The target was dihydroneopterin aldolase from Caballeronia fortuita.

Target sequence: MDIVYIEGLTGETVVGIDKSELHDPQTVRMSLAIGVATLRACATDRIEDTINYAAVREAIHVLLASHGVQLLEALAERIAQMVIADFGAQWVRVVLAKPAKFDDVDAVGVVIERRRRGANRDLGWIGRGYVVG

Starting minibinder sequence: SIAEAIREILRFVKAMRKGEFKSEEEFNRRFEPVEEKAKKNGVSVRFVKNIHKDLLRQFRERMAQ

A model of the two together, with the target as the first chain:
Amino acid sequence: MDIVYIEGLTGETVVGIDKSELHDPQTVRMSLAIGVATLRACATDRIEDTINYAAVREAIHVLLASHGVQLLEALAERIAQMVIADFGAQWVRVVLAKPAKFDDVDAVGVVIERRRRGANRDLGWIGRGYVVG
Amino acid sequence: SIAEAIREILRFVKAMRKGEFKSEEEFNRRFEPVEEKAKKNGVSVRFVKNIHKDLLRQFRERMAQ
Repeated sequence: MDIVYIEGLTGETVVGIDKSELHDPQTVRMSLAIGVATLRACATDRIEDTINYAAVREAIHVLLASHGVQLLEALAERIAQMVIADFGAQWVRVVLAKPAKFDDVDAVGVVIERRRRGANRDLGWIGRGYVVG
Repeated sequence: SIAEAIREILRFVKAMRKGEFKSEEEFNRRFEPVEEKAKKNGVSVRFVKNIHKDLLRQFRERMAQ
């Protein structure tokens, strides 16, 4: 499994359940590790043969501006499922953090990992590459 | 490009959140070309549909205030 990653992406979003958080954007910081079976661009040097991280970055900003969730966990889930469903990831790790409102805590965050569900059921490593429709 | 088409979606989202659309009819009219560009440039139909549903729900809630 080959991995493309985005490190230290920041954006503004409204997230949280406290009254102080409901109306004011907060800076969130995230990193993504995106797994694919084989990164064909290593051989072809073509953008269509890799994870288009510029497009992923833009899609994340769309989600940050448009989500209706309150918890970092739910936001991280939305990001993970989007990367799997819309960018062809087999696996993704999302690290998502925001500034803590506690004097003795710098930040709070989540780390989640998700896999494409159908990939394991669909044979894993067998037969995938020759089934062309 | 795919990234440029997604950036147009982001621009639409920001316009909606600033209150630039006065009716659901205007929302739909302004979204149609954005969706069309996304389709032409290979943006996932699922991604666009999911964003559309979320934005329309938020827009309707805002208009109900």

Nothing was measured in the laboratory, and all structures and effects on binding were predicted by a model.

With binder Ile6 changed to Asn, Arg7 to Lys and Gln58 to Ser, affinity was expected to decrease sharply. Ile6, in helix 1, had rested against target Ala55, Glu58 and Ala59, whereas the polar Asn met only Val62 in a shifted pose. Lys7 lost the salt bridge to target Glu58, and Ser58 the hydrogen bond to the backbone of target Ser66. The starting sequence remained the working design.

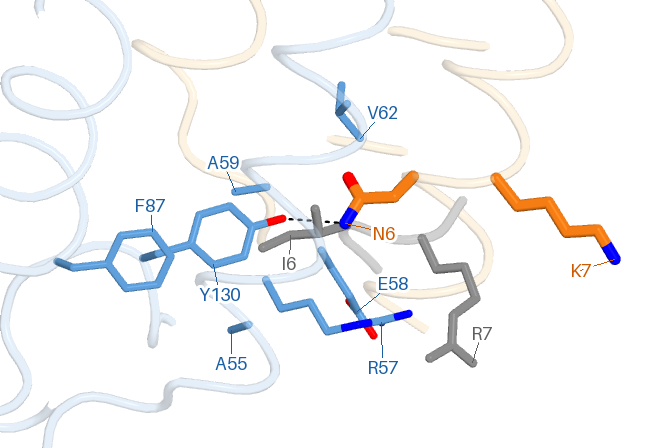
Ile6 to Asn and Arg7 to Lys near target Ala55, Glu58, Ala59 and Val62, with old side chains gray, new ones orange and target residues blue. In every panel, a dashed line is a polar contact in that particular model; some don't hold up in repeat predictions, and the text doesn't count them.

For Arg7 to Lys, Ser44 to His and Arg57 to His in the binder, the computed verdict was much worse. Lys7 touched target Glu58 without forming the salt bridge, suggesting that positive charge alone could not replace Arg. In the loop before helix 3, His44 lay against target Asp86 but lost the hydrogen bond made by Ser.

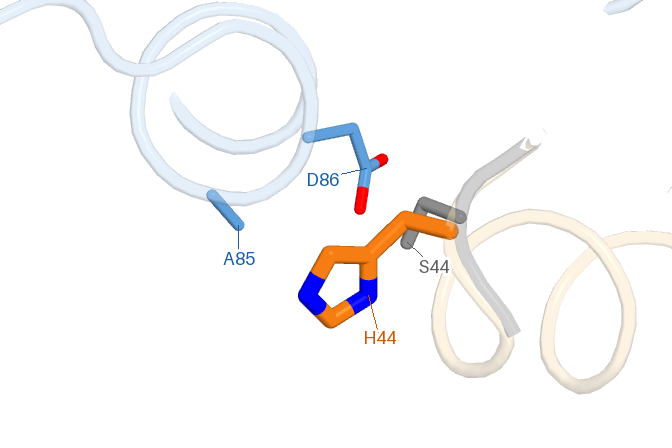
Ser44 to His beside target Ala85 and Asp86.

When Phe47 to Tyr, Asp54 to Glu and Gln58 to Pro were built into helix 3, the binder was predicted to be a far looser partner. No reliable pose emerged. Phe47 had covered target Ala59, Val62, Met82 and Asp86, and proline tends to disrupt helices, but the blame could not be assigned.

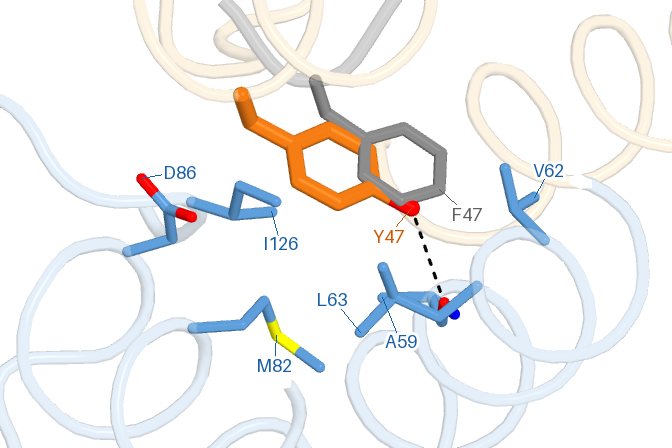
Phe47 to Tyr among target Ala59, Val62, Met82 and Asp86.

Given Ala3 to Gly and Leu10 to Ile in helix 1, predicted binding dropped steeply. Without its methyl group, position 3 left target Ala54 and Ala55. Ile10 only grazed target His61, where Leu had engaged both His61 and Val62, and the binder shifted. Both replacements also favor helices less than the originals, which may have contributed.

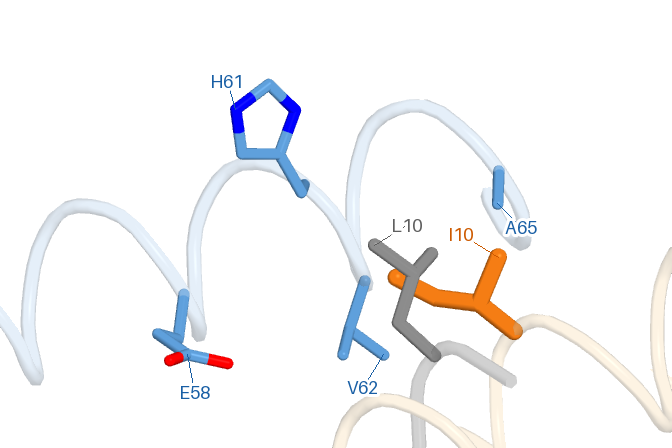
Leu10 to Ile near target His61 and Val62.

With Phe47 changed to Val, Asp54 to Ala and Gln58 to Met, a large decrease in affinity was expected. The mutant could not be placed with confidence. Val probably fell short of the surface that Phe had covered, and Ala could not reproduce the salt bridge from binder Asp54 to target Arg78.

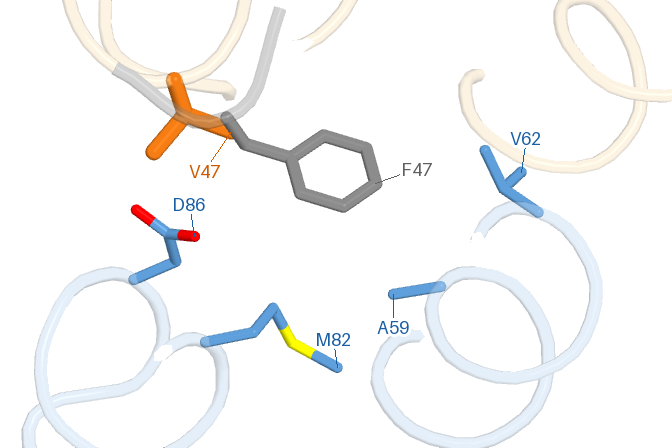
Phe47 to Val, laid onto the working design's pose, near target Ala59, Val62 and Met82.

For Ile6 to Asn with Phe47 to His, the prediction was much worse. The binding arrangement was uncertain, but both edits put polar groups where hydrophobic side chains had converged on target Ala59. Burying such groups without hydrogen-bond partners is generally costly.

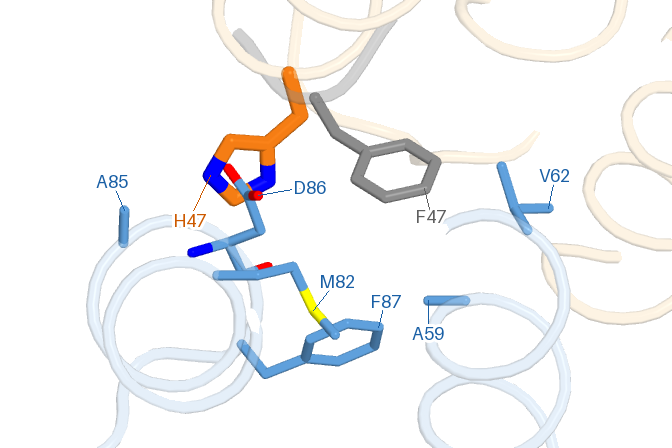
Phe47 to His, laid onto the working design's pose, near target Ala59, Val62 and Met82.

Once Ile2 to Val, Ile51 to Met and Arg57 to Tyr were introduced, the binder was modelled as a much weaker partner. Ile2 had contacted target Ala55 and Ile51 target Val62, while binder Arg57 had only brushed target Gly68. The mutant had no dependable pose, and these modest contacts did not explain so large a loss.

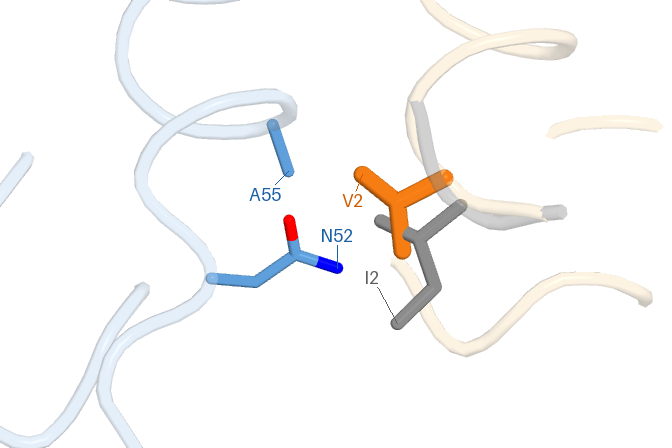
Ile2 to Val, laid onto the working design's pose, beside target Asn52 and Ala55.

Following Ile6 to Met and Phe47 to Tyr, computed binding fell greatly. Met6 exchanged target Ala55 for Val62, while Tyr47 kept the ring's contacts and added a hydrogen bond to the backbone of target Ala59. However, packing was lost between binder Ala3 and target Ala54, and between binder Ser44 and target Asp86. Accommodating the hydroxyl may have cost more than its bond returned, although Met6 could equally have been responsible.

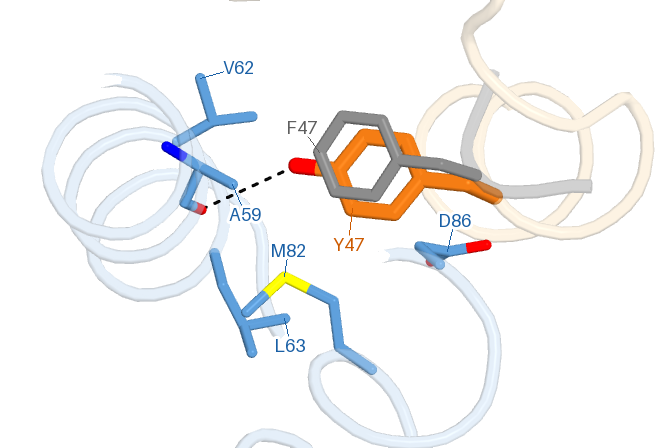
Phe47 to Tyr with target Ala59, Val62, Leu63 and Met82.

With Ile2 changed to Tyr, Ile6 to His and Arg46 to Tyr, affinity was expected to decline markedly. Tyr2 gained contact with target Phe87 and a hydrogen bond to Asp86, but His6 gave up target Ala55 and Glu58, and Tyr46 scarcely reached target Ala85. The pose moved and binder Ala3 lost its contacts, so the gains apparently came at the expense of the original seating of helix 1.

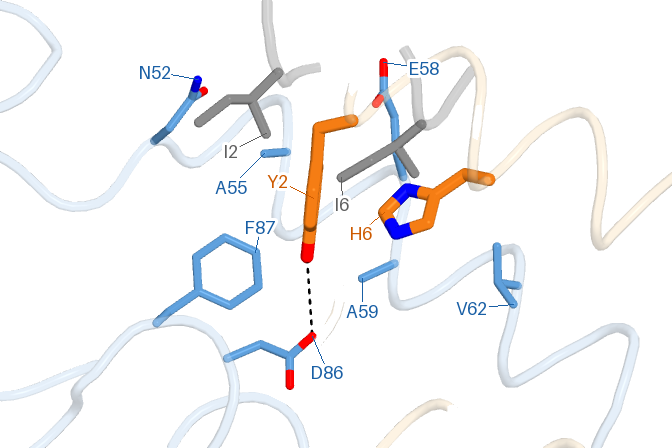
Ile6 to His and Ile2 to Tyr near target Ala55, Ala59, Asp86 and Phe87.

For Arg7 to Gly, Ser44 to Glu and Gln58 to Tyr, the computed verdict was worse. The edits removed, respectively, the salt bridge to target Glu58 and the hydrogen bonds to target Asp86 and the Ser66 backbone. Glu44 still touched Asp86, bringing like charges together, which was probably unfavorable.

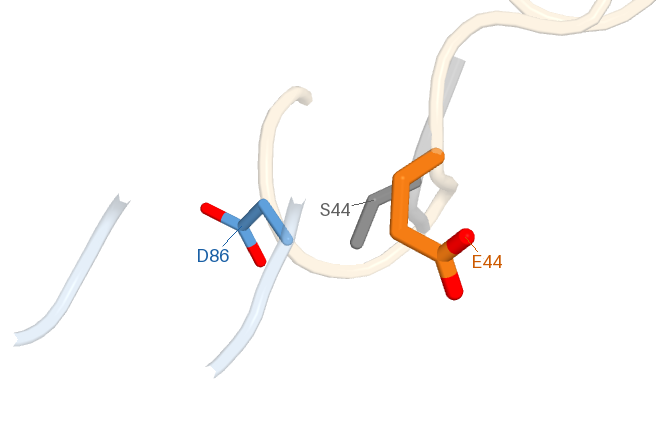
Ser44 to Glu beside target Asp86.

When Arg7 to Tyr, Asp54 to Trp and Gln58 to His were built in, the binder was predicted to be a far looser partner. No trustworthy pose was found. Neutral aromatic side chains could not maintain the salt bridges to target Glu58 and Arg78, a plausible source of the loss.

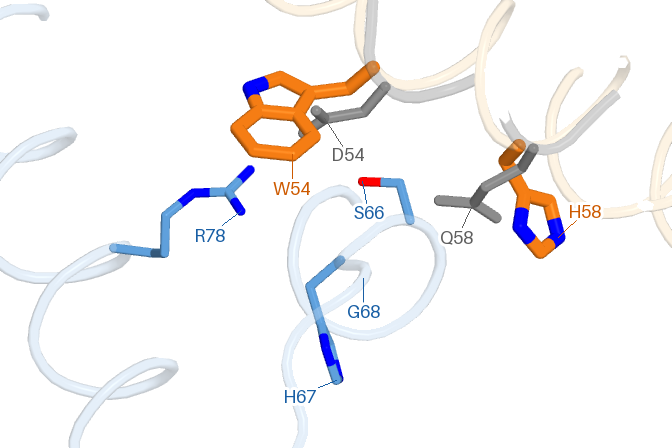
Asp54 to Trp and Gln58 to His, laid onto the working design's pose, near target Ser66 and Arg78.

Given Ala3 to Asn, Ile6 to Val and Arg46 to Lys, predicted binding dropped heavily. The mutant's placement was unresolved. Polar Asn may have suited target Ala54 and Ala55 poorly, and Val offered less hydrophobic surface than Ile to the patch around target Ala59.

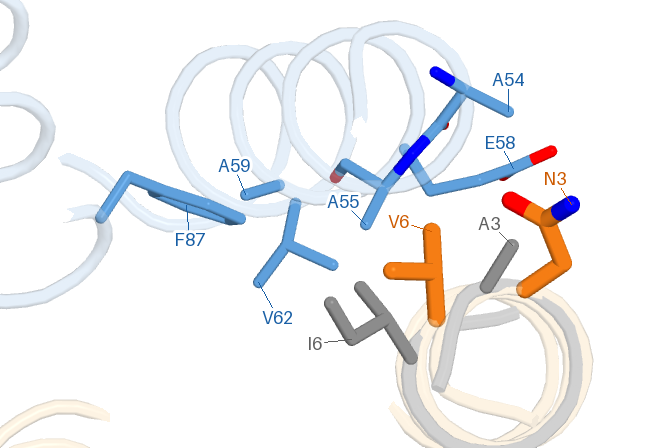
Ile6 to Val and Ala3 to Asn, laid onto the working design's pose, near target Ala54, Ala55 and Ala59.

With Ser44 changed to Ala and Phe47 to Val, affinity was expected to decrease greatly. The pose was again too uncertain to interpret. Ala lacked the hydroxyl that had bonded to target Asp86, and Val the ring that had lain against Met82 and Asp86, so neighboring attachments were probably weakened together.

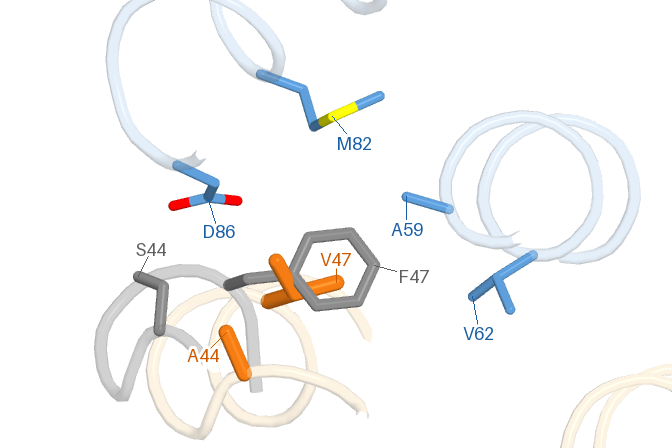
Phe47 to Val and Ser44 to Ala near target Met82 and Asp86.

For Ile6 to Phe, Arg17 to Lys and Asn41 to Gln, the prediction was better. Phe6 retained target Ala55, Glu58 and Ala59 and extended to Val62 and Phe87. Binder Arg7 was no longer close to the like-charged target Arg57, although binder Ala3 lost its packing. Lys17 only brushed target Ala65 and His67, where Arg had bonded to the Ala65 backbone, and position 41, in helix 2, made no lasting contact in either form. Fuller hydrophobic coverage by Phe6 was the likeliest explanation, though no mutant isolated it. All three edits entered the working design.

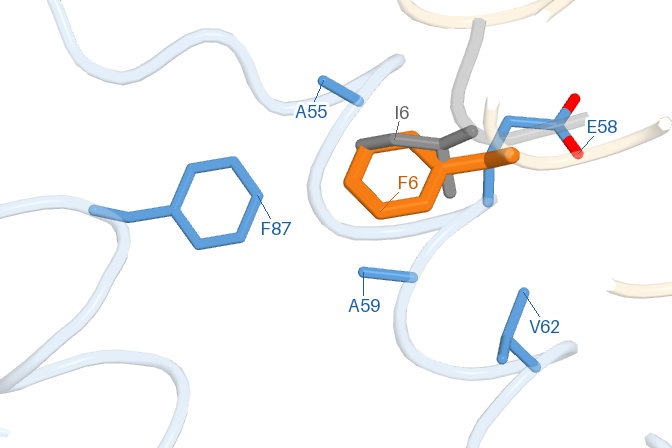
Ile6 to Phe among target Ala55, Glu58, Ala59, Val62 and Phe87.

When Ala3 to Val and Ile51 to Thr were added, the binder was modelled as a tighter partner. Ala3 had by then only skimmed target Glu58, whereas the larger Val settled against Ala54 and Glu58. Thr51 made only faint contact with target Val62 and Ser66, where Ile had pressed on Val62, and binder Arg7 again approached target Arg57. Renewed packing near the start of helix 1 may have outweighed these apparent costs. Both edits were carried into the working design.

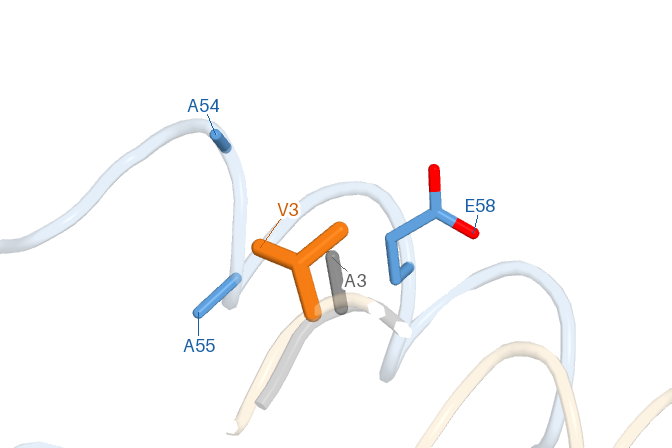
Ala3 to Val beside target Ala54, Ala55 and Glu58.

Given Phe6 to Leu, Asp54 to Met and Arg57 to Tyr in the binder, predicted binding dropped. Leu6 did not reach target Val62 or Phe87, consistent with an advantage for the larger ring. Met54 lay against target Leu63 and Ser66 but surrendered the salt bridge to Arg78, and Tyr57 made no persistent contact.

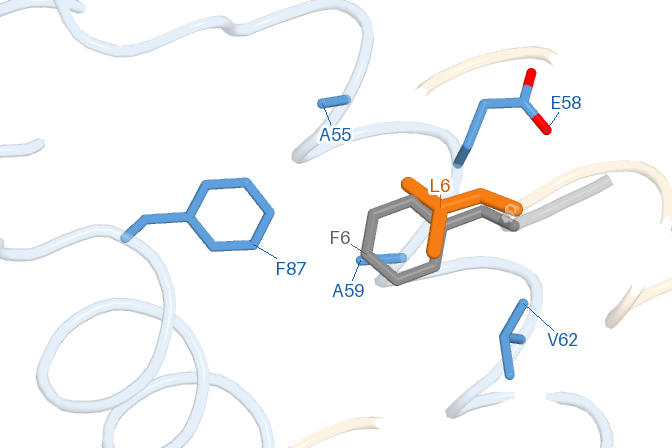
Phe6 to Leu near target Ala55, Ala59, Val62 and Phe87.

With Val13 changed to Met and Asp54 to Tyr, affinity was expected to fall sharply. Met13 kept target Ala65 but lost Ser66. Tyr54 spread over target Ser66, His67 and Gly68 and replaced the salt bridge to Arg78 with a hydrogen bond. Binder Lys17 and Gln58 lost the bonds they made in the working design to the backbone of target Ala65 and Ser66, respectively, with Gln58 switching to Ala65. The added bulk seemed to disturb this polar network.

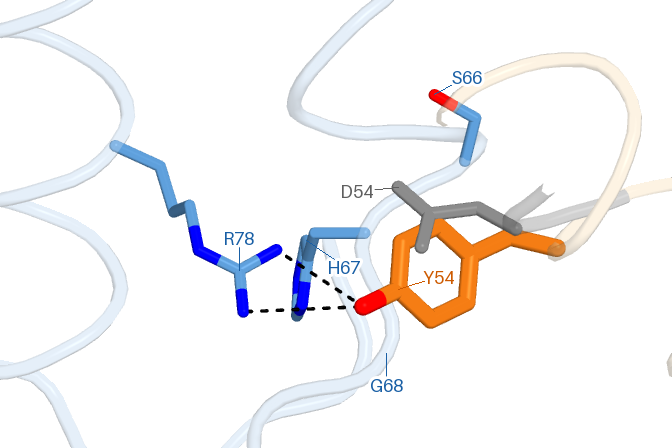
Asp54 to Tyr beside target Ser66, His67, Gly68 and Arg78.

For Phe6 to Glu with Leu10 to Lys, the computed verdict was far worse. In a displaced pose, Glu6 contacted only target His61 and Val62, the former partners of Leu10, while Lys10 moved to target Ala65. Binder Val3 also left target Ala54. Charged side chains were probably ill suited to this largely nonpolar surface, especially an acid near target Glu58.

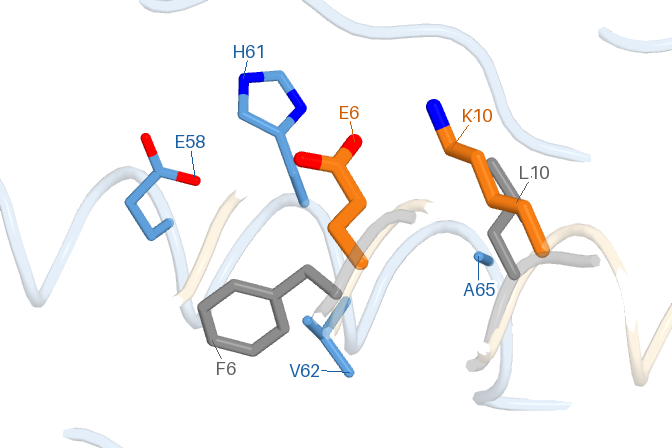
Phe6 to Glu and Leu10 to Lys, with the old binder laid onto the new pose, near target Glu58, His61, Val62 and Ala65.

Once Ser44 to Arg, Phe47 to Met and Gln58 to Asp were introduced, the binder was predicted to be a much looser partner. Arg44 touched target Asp86 but, despite its complementary charge, formed no salt bridge and lost the hydrogen bond. Met47 missed target Val62, and the shorter Asp58 lost the bonds that Gln had made to the backbone of target Ser66 and His67.

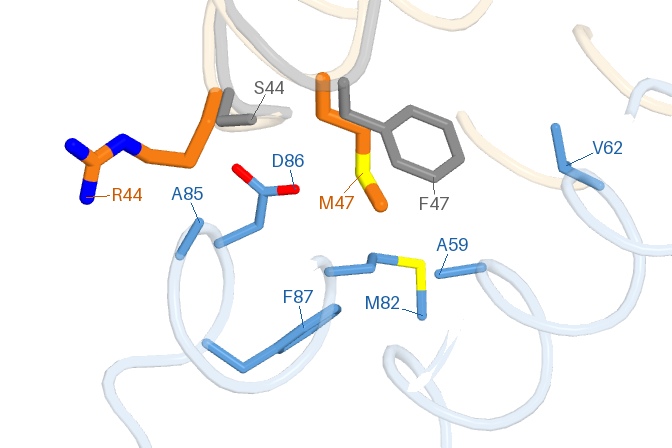
Phe47 to Met and Ser44 to Arg near target Val62, Met82 and Asp86.

The best design overall, predicted to bind far better than the starting sequence, carried Ala3 to Val, Ile6 to Phe, Arg17 to Lys, Asn41 to Gln and Ile51 to Thr.

Final sequence: SIVEAFREILRFVKAMKKGEFKSEEEFNRRFEPVEEKAKKQGVSVRFVKNTHKDLLRQFRERMAQ

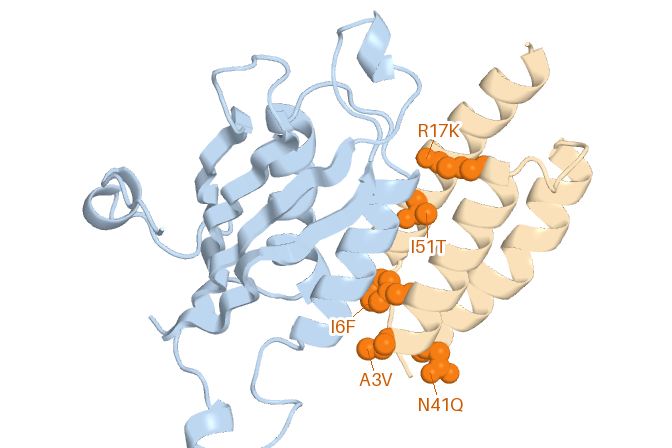
The final complex, with the target pale blue, the binder pale orange and side chains differing from the start as orange spheres.

Taken together, the predictions favored a hydrophobic center built on binder Phe6 and Phe47, which between them covered target Ala55, Ala59, Val62, Met82 and Phe87. Aliphatic side chains extended it, with Val3 on target Ala54 and Glu58, Ile9 and Leu10 on target Val62, and Val13 and Leu55 on target Ser66. Around this center, they favored polar side chains of particular reach: Arg7 for target Glu58, Asp54 for target Arg78, Ser44 and Arg46 for target Asp86, and the donors Lys17 and Gln58 for the target backbone from Ala65 to His67.

Because edits always came in combination, these preferences remained inferences. The predictions disfavored mutants with smaller or polar residues at binder position 6, any tested replacement of Phe47, or added bulk at positions 13 and 54. They also disfavored giving up the salt bridges to target Glu58 and Arg78, even where new contacts appeared in exchange.